Variants of a nanobody designed against a YqcC family protein

Target, the YqcC family protein from Sedimenticola: MGRRNEVDRLVQEMEHEMRLLGIWSSIPPSAEALASEFPFCYDTLQFDQWLQWVFLPRIHAVLDAGAALPAASDIAPLAEVWFIEQEMAQEAARLVGLIRRFDQVISGQ

Starting nanobody, numbered sequentially rather than by an antibody scheme: QVQLQESGGGLVQPGGSLRLSCAASGTIISDSGMGWYRQAPGKERELVASIYANGTTRYAESVEGRFTISRDNVKNTLYLQMNSLKPEDTAMYYCRDLGNRSWGQGTQVTVSS

Co-folded model of the target and the binder:
Amino acid sequence: MGRRNEVDRLVQEMEHEMRLLGIWSSIPPSAEALASEFPFCYDTLQFDQWLQWVFLPRIHAVLDAGAALPAASDIAPLAEVWFIEQEMAQEAARLVGLIRRFDQVISGQ
Amino acid sequence: QVQLQESGGGLVQPGGSLRLSCAASGTIISDSGMGWYRQAPGKERELVASIYANGTTRYAESVEGRFTISRDNVKNTLYLQMNSLKPEDTAMYYCRDLGNRSWGQGTQVTVSS
């Protein structure tokens, strides 16, 4: 399986898992919140909002344009901490696993 | 506003059974993951059982085979059937909607002779 095909599969599965958990929202954050210059928009977005409204659209745009995938990714540590803080670590274990696999694929592991 | 109201707790002897209910309003429980959690005195709140939007379930190892999570989508109500209760199951039990991360107020279960 090609690297780009696996990334496409992983991001589709992330959306599916977010929907199963019930954390996929139809109401977008404000344009101001989405314009944050902080990593992961940590000052304006929760991690699940960043994943849905910033991360996934960016990866879809990269895939659609045939552009180069990022050279590195390290999202899983943040996801692990955030779901622990939400007391959802067990429920979100598959989603975190998908994110960890994405990091590995992007980073050449 | 999302409201979750637990009921069905009480005092029961070891080996007994209880059924907890969680009536939900302001949310549709079939659209989200739902869970039962418990907190014993001096301990952290822990997951007991969860049911996902597609109906699959998961249980903590300590309760598997004894507890059953279910829901009635028409009544918008989550249930926890608790059988073969042990003193270790004594705790405040909370219902939770995973999508909006709302908690109920809790219902006390006490297993004592």

All structures and outcomes described here are computed predictions, and none has been tested in the laboratory.

1. The first mutant has alanine in place of Arg96, a CDR3 residue of the nanobody that hydrogen-bonds to the backbone of target Gln86 and Glu87. Relative to the parent, here the starting design, it is strongly disfavored by the calculation. No reliable binding mode emerges. Arginine can reach and donate hydrogen bonds to backbone carbonyls, whereas a methyl group cannot, so the change probably removes an anchor. Arg96 is retained.

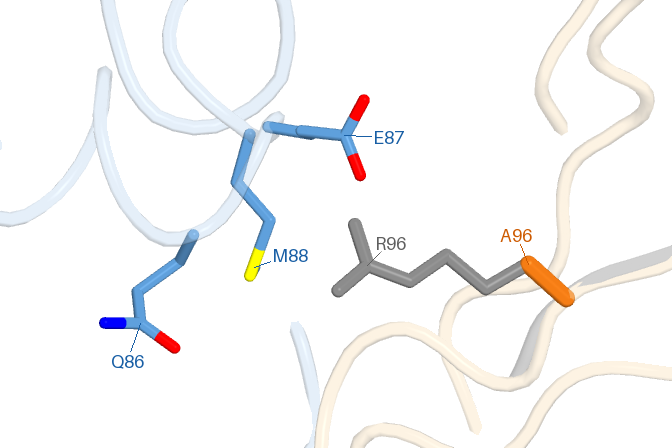
Alanine in place of Arg96, overlaid on the parent's pose near target Gln86, Glu87 and Met88, with the old side chain in gray, the new one in orange and target residues in blue. Throughout, dashed lines are the polar contacts of just the one model drawn; some don't hold up in repeat predictions, and the text doesn't count them.

2. Leucine is introduced in place of Ser32 in CDR1, where the serine only grazes target Leu20, Leu21 and Gly22. Predicted affinity is much lower, and the parent is kept. The nanobody can no longer be placed on the target with confidence. A branched hydrophobic side chain may be hard to accommodate next to nanobody Gly33, whose backbone hydrogen-bonds to that of target Leu21.

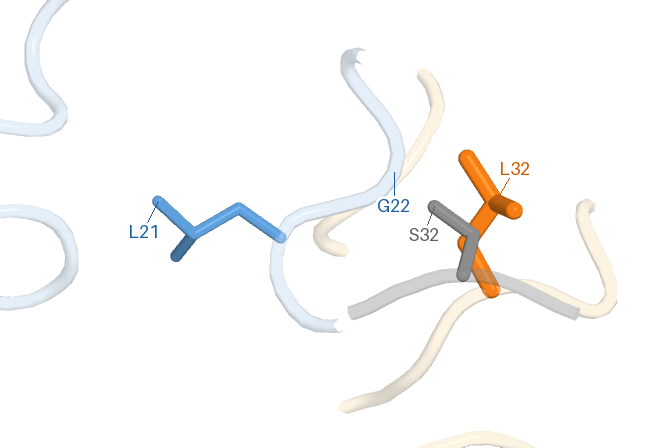
Leucine in place of Ser32, with target Leu21 and Gly22.

3. This mutant combines lysine in place of Ser32 with threonine in place of Tyr52 in CDR2. The serine lies lightly against target Leu20 to Gly22, and the tyrosine rests on target Glu91. Predicted affinity is essentially unchanged, and neither change is adopted. Lys32 makes the same marginal contact as serine, perhaps because its flexible chain can turn toward solvent, while Thr52 meets target Leu20 instead of Glu91. The aromatic ring appears dispensable, although opposing effects of the two changes could cancel.

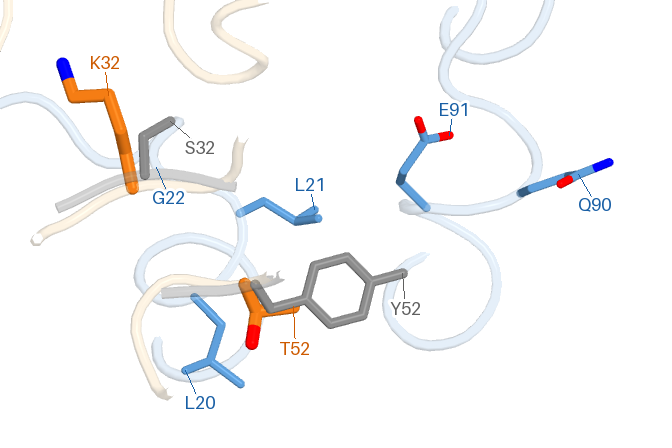
Threonine in place of Tyr52 and lysine in place of Ser32, with target Leu20, Leu21, Gly22, Gln90 and Glu91.

4. Valine is tested in place of Arg96, the nanobody's hydrogen-bond donor to the backbone of target Gln86 and Glu87. The calculation disfavors this mutant, though less severely than the alanine version, and the parent stands. Again the binding mode is uncertain. Valine restores some bulk but has neither the reach nor the polar tip of arginine, which suggests that the hydrogen bonds matter.

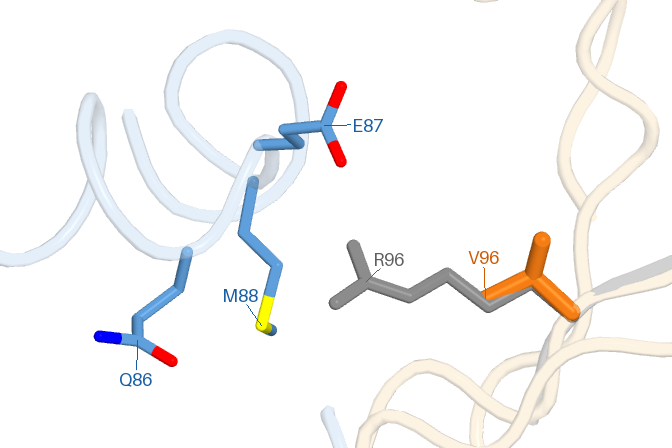
Valine in place of Arg96, overlaid on the parent's pose near target Gln86, Glu87 and Met88.

5. Two changes are made in CDR2: valine in place of Ala53 and serine in place of Thr56. Ala53 lies against target Leu20 and shares a backbone hydrogen bond with it, while Thr56 has no consistent target contact. The mutant is strongly favored by the calculation and becomes the parent. Val53 keeps both interactions, and Ser56 stays clear of the target. Elsewhere in the nanobody, Ser50 gains a hydrogen bond to target Glu91 and Tyr52 now reaches target Leu20. Valine may cover the leucine better and suit an extended backbone, but the contributions of the two changes are not separated.

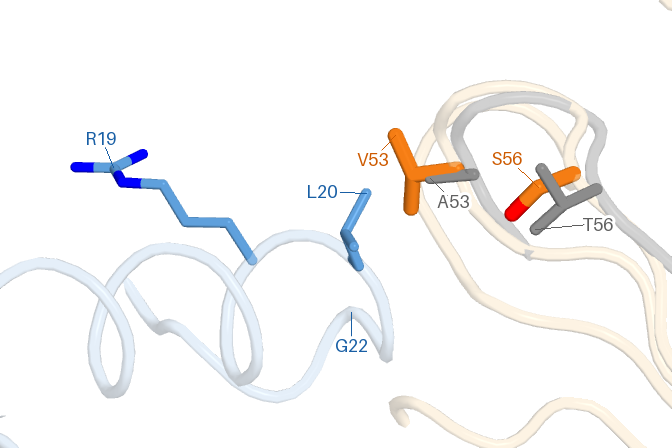
Valine in place of Ala53 and serine in place of Thr56, with target Arg19, Leu20 and Gly22.

6. In CDR3, the next mutant carries leucine in place of Gly99 and asparagine in place of Arg101. Gly99 brushes target Leu21, Gly22 and Ile23. Arg101 forms a salt bridge with target Asp48 and lies along target Trp82, Gln86 and Met88. Predicted affinity is far lower, so both changes are discarded. No dependable complex is obtained. Leucine may crowd the target, and asparagine lacks the charge and length of arginine; either could account for the loss.

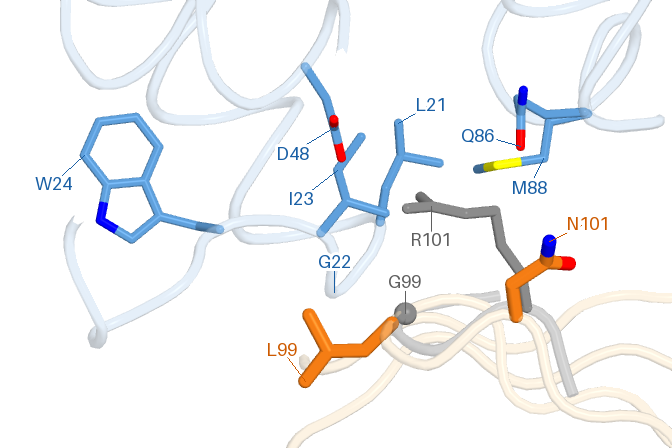
Asparagine in place of Arg101 and leucine in place of Gly99, with target Leu21 to Trp24, Asp48, Gln86 and Met88.

7. Aspartate in place of Arg101 is examined alone, at the position that pairs with target Asp48 and contacts target Trp82, Gln86 and Met88. The calculation strongly disfavors it, and Arg101 stays. The model finds no convincing placement for the nanobody. A likely reason is that the change brings a negative charge toward the target's aspartate while removing the long chain that covered the neighboring residues.

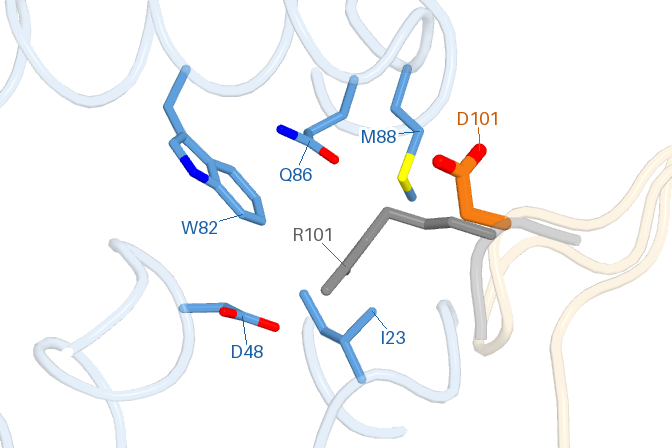
Aspartate in place of Arg101, with target Ile23, Asp48, Trp82, Gln86 and Met88.

8. Alanine in place of Gly99 adds a methyl group where CDR3 skims target Leu21, Gly22 and Ile23. Predicted affinity is much lower, and the glycine is kept. Even this small addition leaves the binding mode unresolved. There may be no room for a side chain, or the loop may need a backbone conformation that only glycine adopts readily. Either explanation would also apply to the leucine in mutant 6.

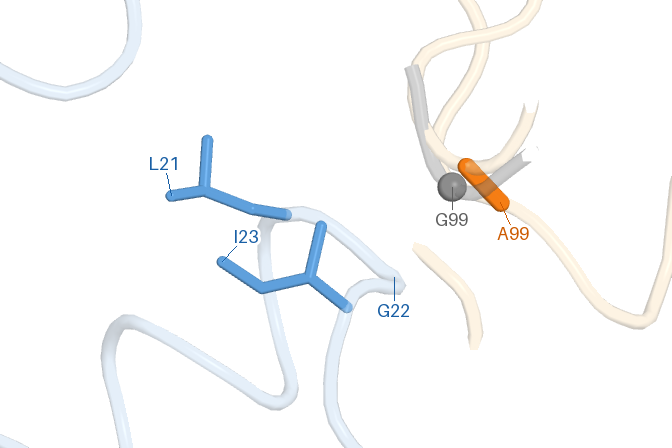
Alanine in place of Gly99, with target Leu21, Gly22 and Ile23.

9. This mutant has leucine in place of Tyr52, which in the current parent contacts target Leu20, Leu21 and Glu91. It is favored by the calculation and replaces the parent. Leu52 touches only target Leu20, and the hydrogen bond from nanobody Ser50 to target Glu91 disappears. A compact aliphatic side chain may fit against the target leucine more comfortably than a ring does. The contacts alone, being fewer, do not explain the gain.

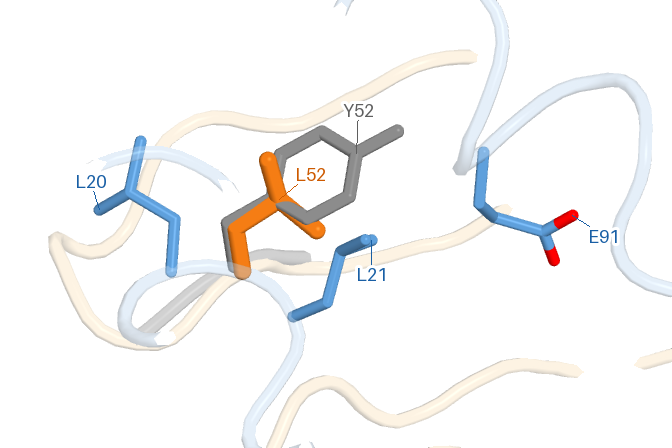
Leucine in place of Tyr52, with target Leu20, Leu21 and Glu91.

10. Aspartate is placed at two CDR2 positions: in place of Asn54, which rests against target Leu20, and in place of Arg58, which rests against target Gln90. Predicted affinity is higher, and both changes pass into the new parent. Asp54 keeps the contact with Leu20, while Asp58 has no persistent partner on the target. No new interaction accounts for the improvement. The arginine may have been awkwardly placed at the edge of the interface, but this mutant cannot distinguish the two changes.

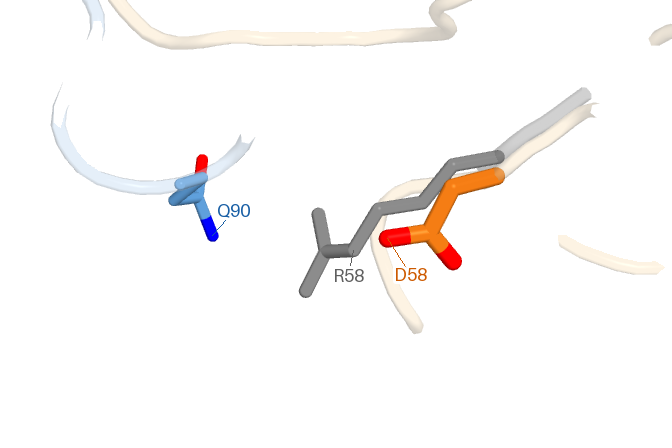
Aspartate in place of Arg58, with target Gln90.

11. The change here is aspartate in place of Gly33, the CDR1 residue whose backbone hydrogen-bonds to the backbone of target Leu21. The mutant is heavily disfavored by the calculation and is not carried forward. Its position on the target is poorly defined. Backbone pairing requires a close approach, so the added side chain probably clashes or forces a charge against a hydrophobic patch.

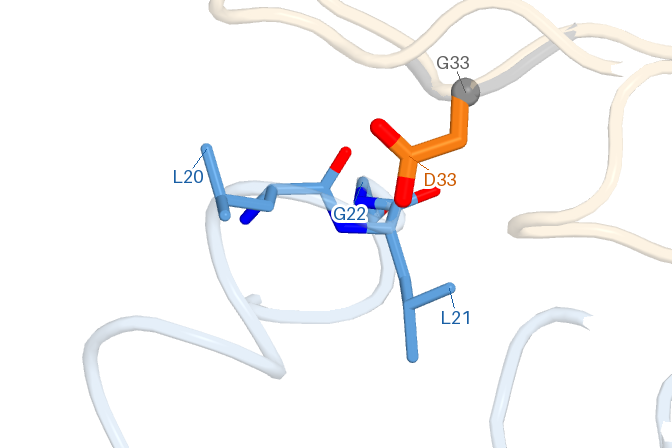
Aspartate in place of Gly33, overlaid on the parent's pose near target Leu20, Leu21 and Gly22.

12. Methionine in place of Val53 is paired with tyrosine in place of Leu98 in CDR3. Val53 makes backbone and side-chain contact with target Leu20, and Leu98 sits against target Met88 and Glu91. Predicted affinity is far lower, leaving the parent as it is. Both new residues preserve the earlier contacts, and Tyr98 adds a hydrogen bond to target Glu91. Nanobody Leu52 gains contact with target Leu21, while nanobody Arg101 loses contact with target Gln86. The larger side chains may strain the fit, but the contacts do not clearly explain so large a drop or assign it to either change.

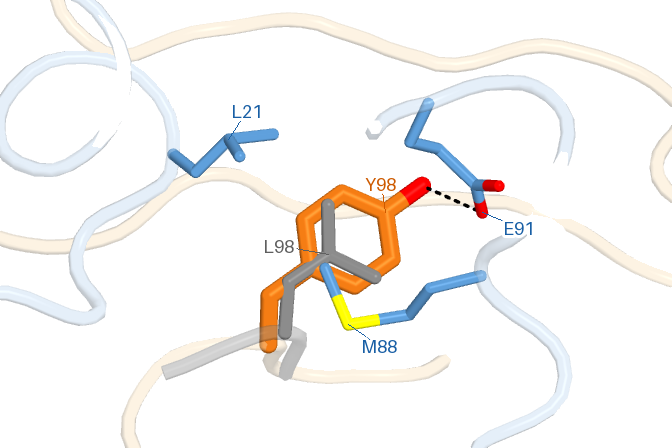
Tyrosine in place of Leu98, with target Leu21, Met88 and Glu91.

13. Lysine in place of Ser32 returns, now with asparagine in place of Val53. The serine borders target Leu20 to Gly22, and the valine lies on Leu20 and pairs with its backbone. The calculation strongly disfavors the combination, and it is dropped. No trustworthy binding mode is found. Because lysine was tolerated in mutant 3, the polar asparagine beside the target leucine is the more likely cause, although the surrounding CDR2 sequence has since changed.

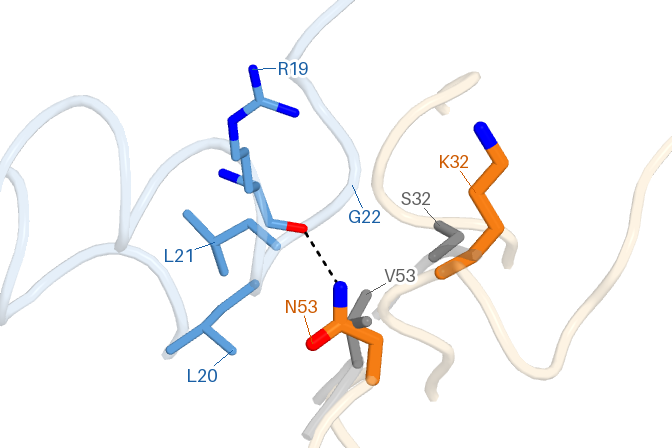
Asparagine in place of Val53 and lysine in place of Ser32, with target Arg19, Leu20, Leu21 and Gly22.

14. This mutant has asparagine in place of both Asp54, which contacts target Leu20, and Asp58, which makes no lasting target contact. Predicted affinity is about the same, and the aspartates remain. Asn54 still meets Leu20, and Asn58 stays off the target. Negative charge therefore seems unnecessary at these positions. Since position 54 is back to its original residue, the gain in mutant 10 probably came from removing Arg58.

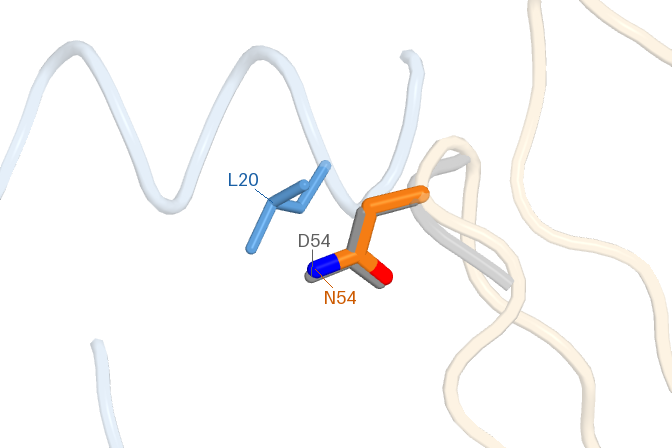
Asparagine in place of Asp54, with target Leu20.

15. Asparagine in place of Ser32 is combined with serine in place of Asp54. Ser32 lightly touches target Leu20 to Gly22, and Asp54 lies against Leu20. The mutant is strongly disfavored by the calculation, and the parent is retained. The model cannot settle on a binding mode. Asparagine may disturb CDR1 near its backbone hydrogen bond to the target, or serine may cover Leu20 less well; neither is tested alone.

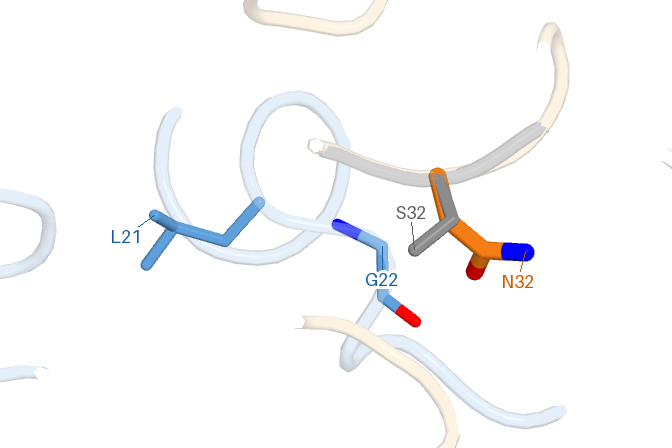
Asparagine in place of Ser32, overlaid on the parent's pose near target Leu21 and Gly22.

16. Phenylalanine is introduced in place of Ser32, at the fringe of target Leu20, Leu21 and Gly22. Predicted affinity is much lower, so the serine stays. The nanobody still docks, with Phe32 pressed against target Gly22. Together with the leucine result, this suggests that the site accommodates bulky hydrophobic groups poorly, even though flexible lysine was tolerated in one combination.

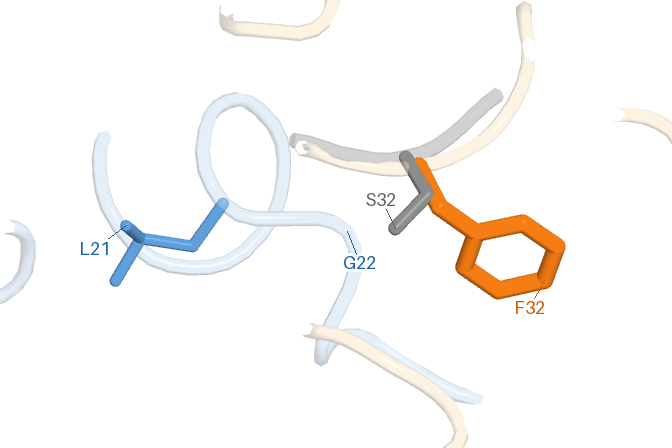
Phenylalanine in place of Ser32, with target Leu21 and Gly22.

The best design overall is mutant 10, which carries Leu52, Val53, Asp54, Ser56 and Asp58, all in CDR2. Its predicted affinity is much higher than that of the starting design, and its interface is modelled with confidence.

Final nanobody: QVQLQESGGGLVQPGGSLRLSCAASGTIISDSGMGWYRQAPGKERELVASILVDGSTDYAESVEGRFTISRDNVKNTLYLQMNSLKPEDTAMYYCRDLGNRSWGQGTQVTVSS

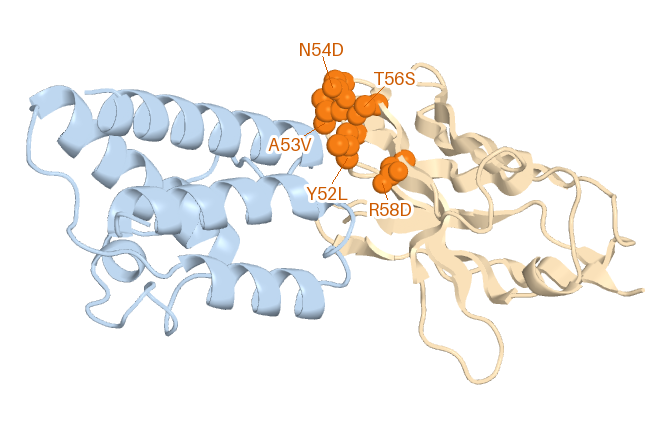
The whole final complex, with the target in pale blue, the nanobody in pale orange and side chains that differ from the start as orange spheres.

Around target Leu20 to Ile23, the predictions favor a close approach with modest side chains. Nanobody Gly33 and Val53 pair with the target backbone, and aliphatic Leu52 and Val53 cover target Leu20. Glycine is preferred at nanobody positions 33 and 99, and serine is the safest choice at 32. Aspartate and asparagine serve about equally at 54 and 58, and arginine at 58 is probably better removed.

On the remaining surface, the predictions favor long, positively charged side chains: nanobody Arg96 for the backbone of target Gln86 and Glu87, and Arg101 for target Asp48 and the nearby Trp82, Gln86 and Met88. Nanobody Leu98 lies on target Met88 and Glu91. Framework residues Tyr37, Arg45, Leu47 and Trp103 engage target Glu87, Gln90 and Glu91, although their importance is untested. The changes to avoid, according to the calculation, are shortening Arg96 or Arg101, replacing Gly33 or Gly99, putting hydrophobic bulk at 32, and enlarging 53 and 98 together.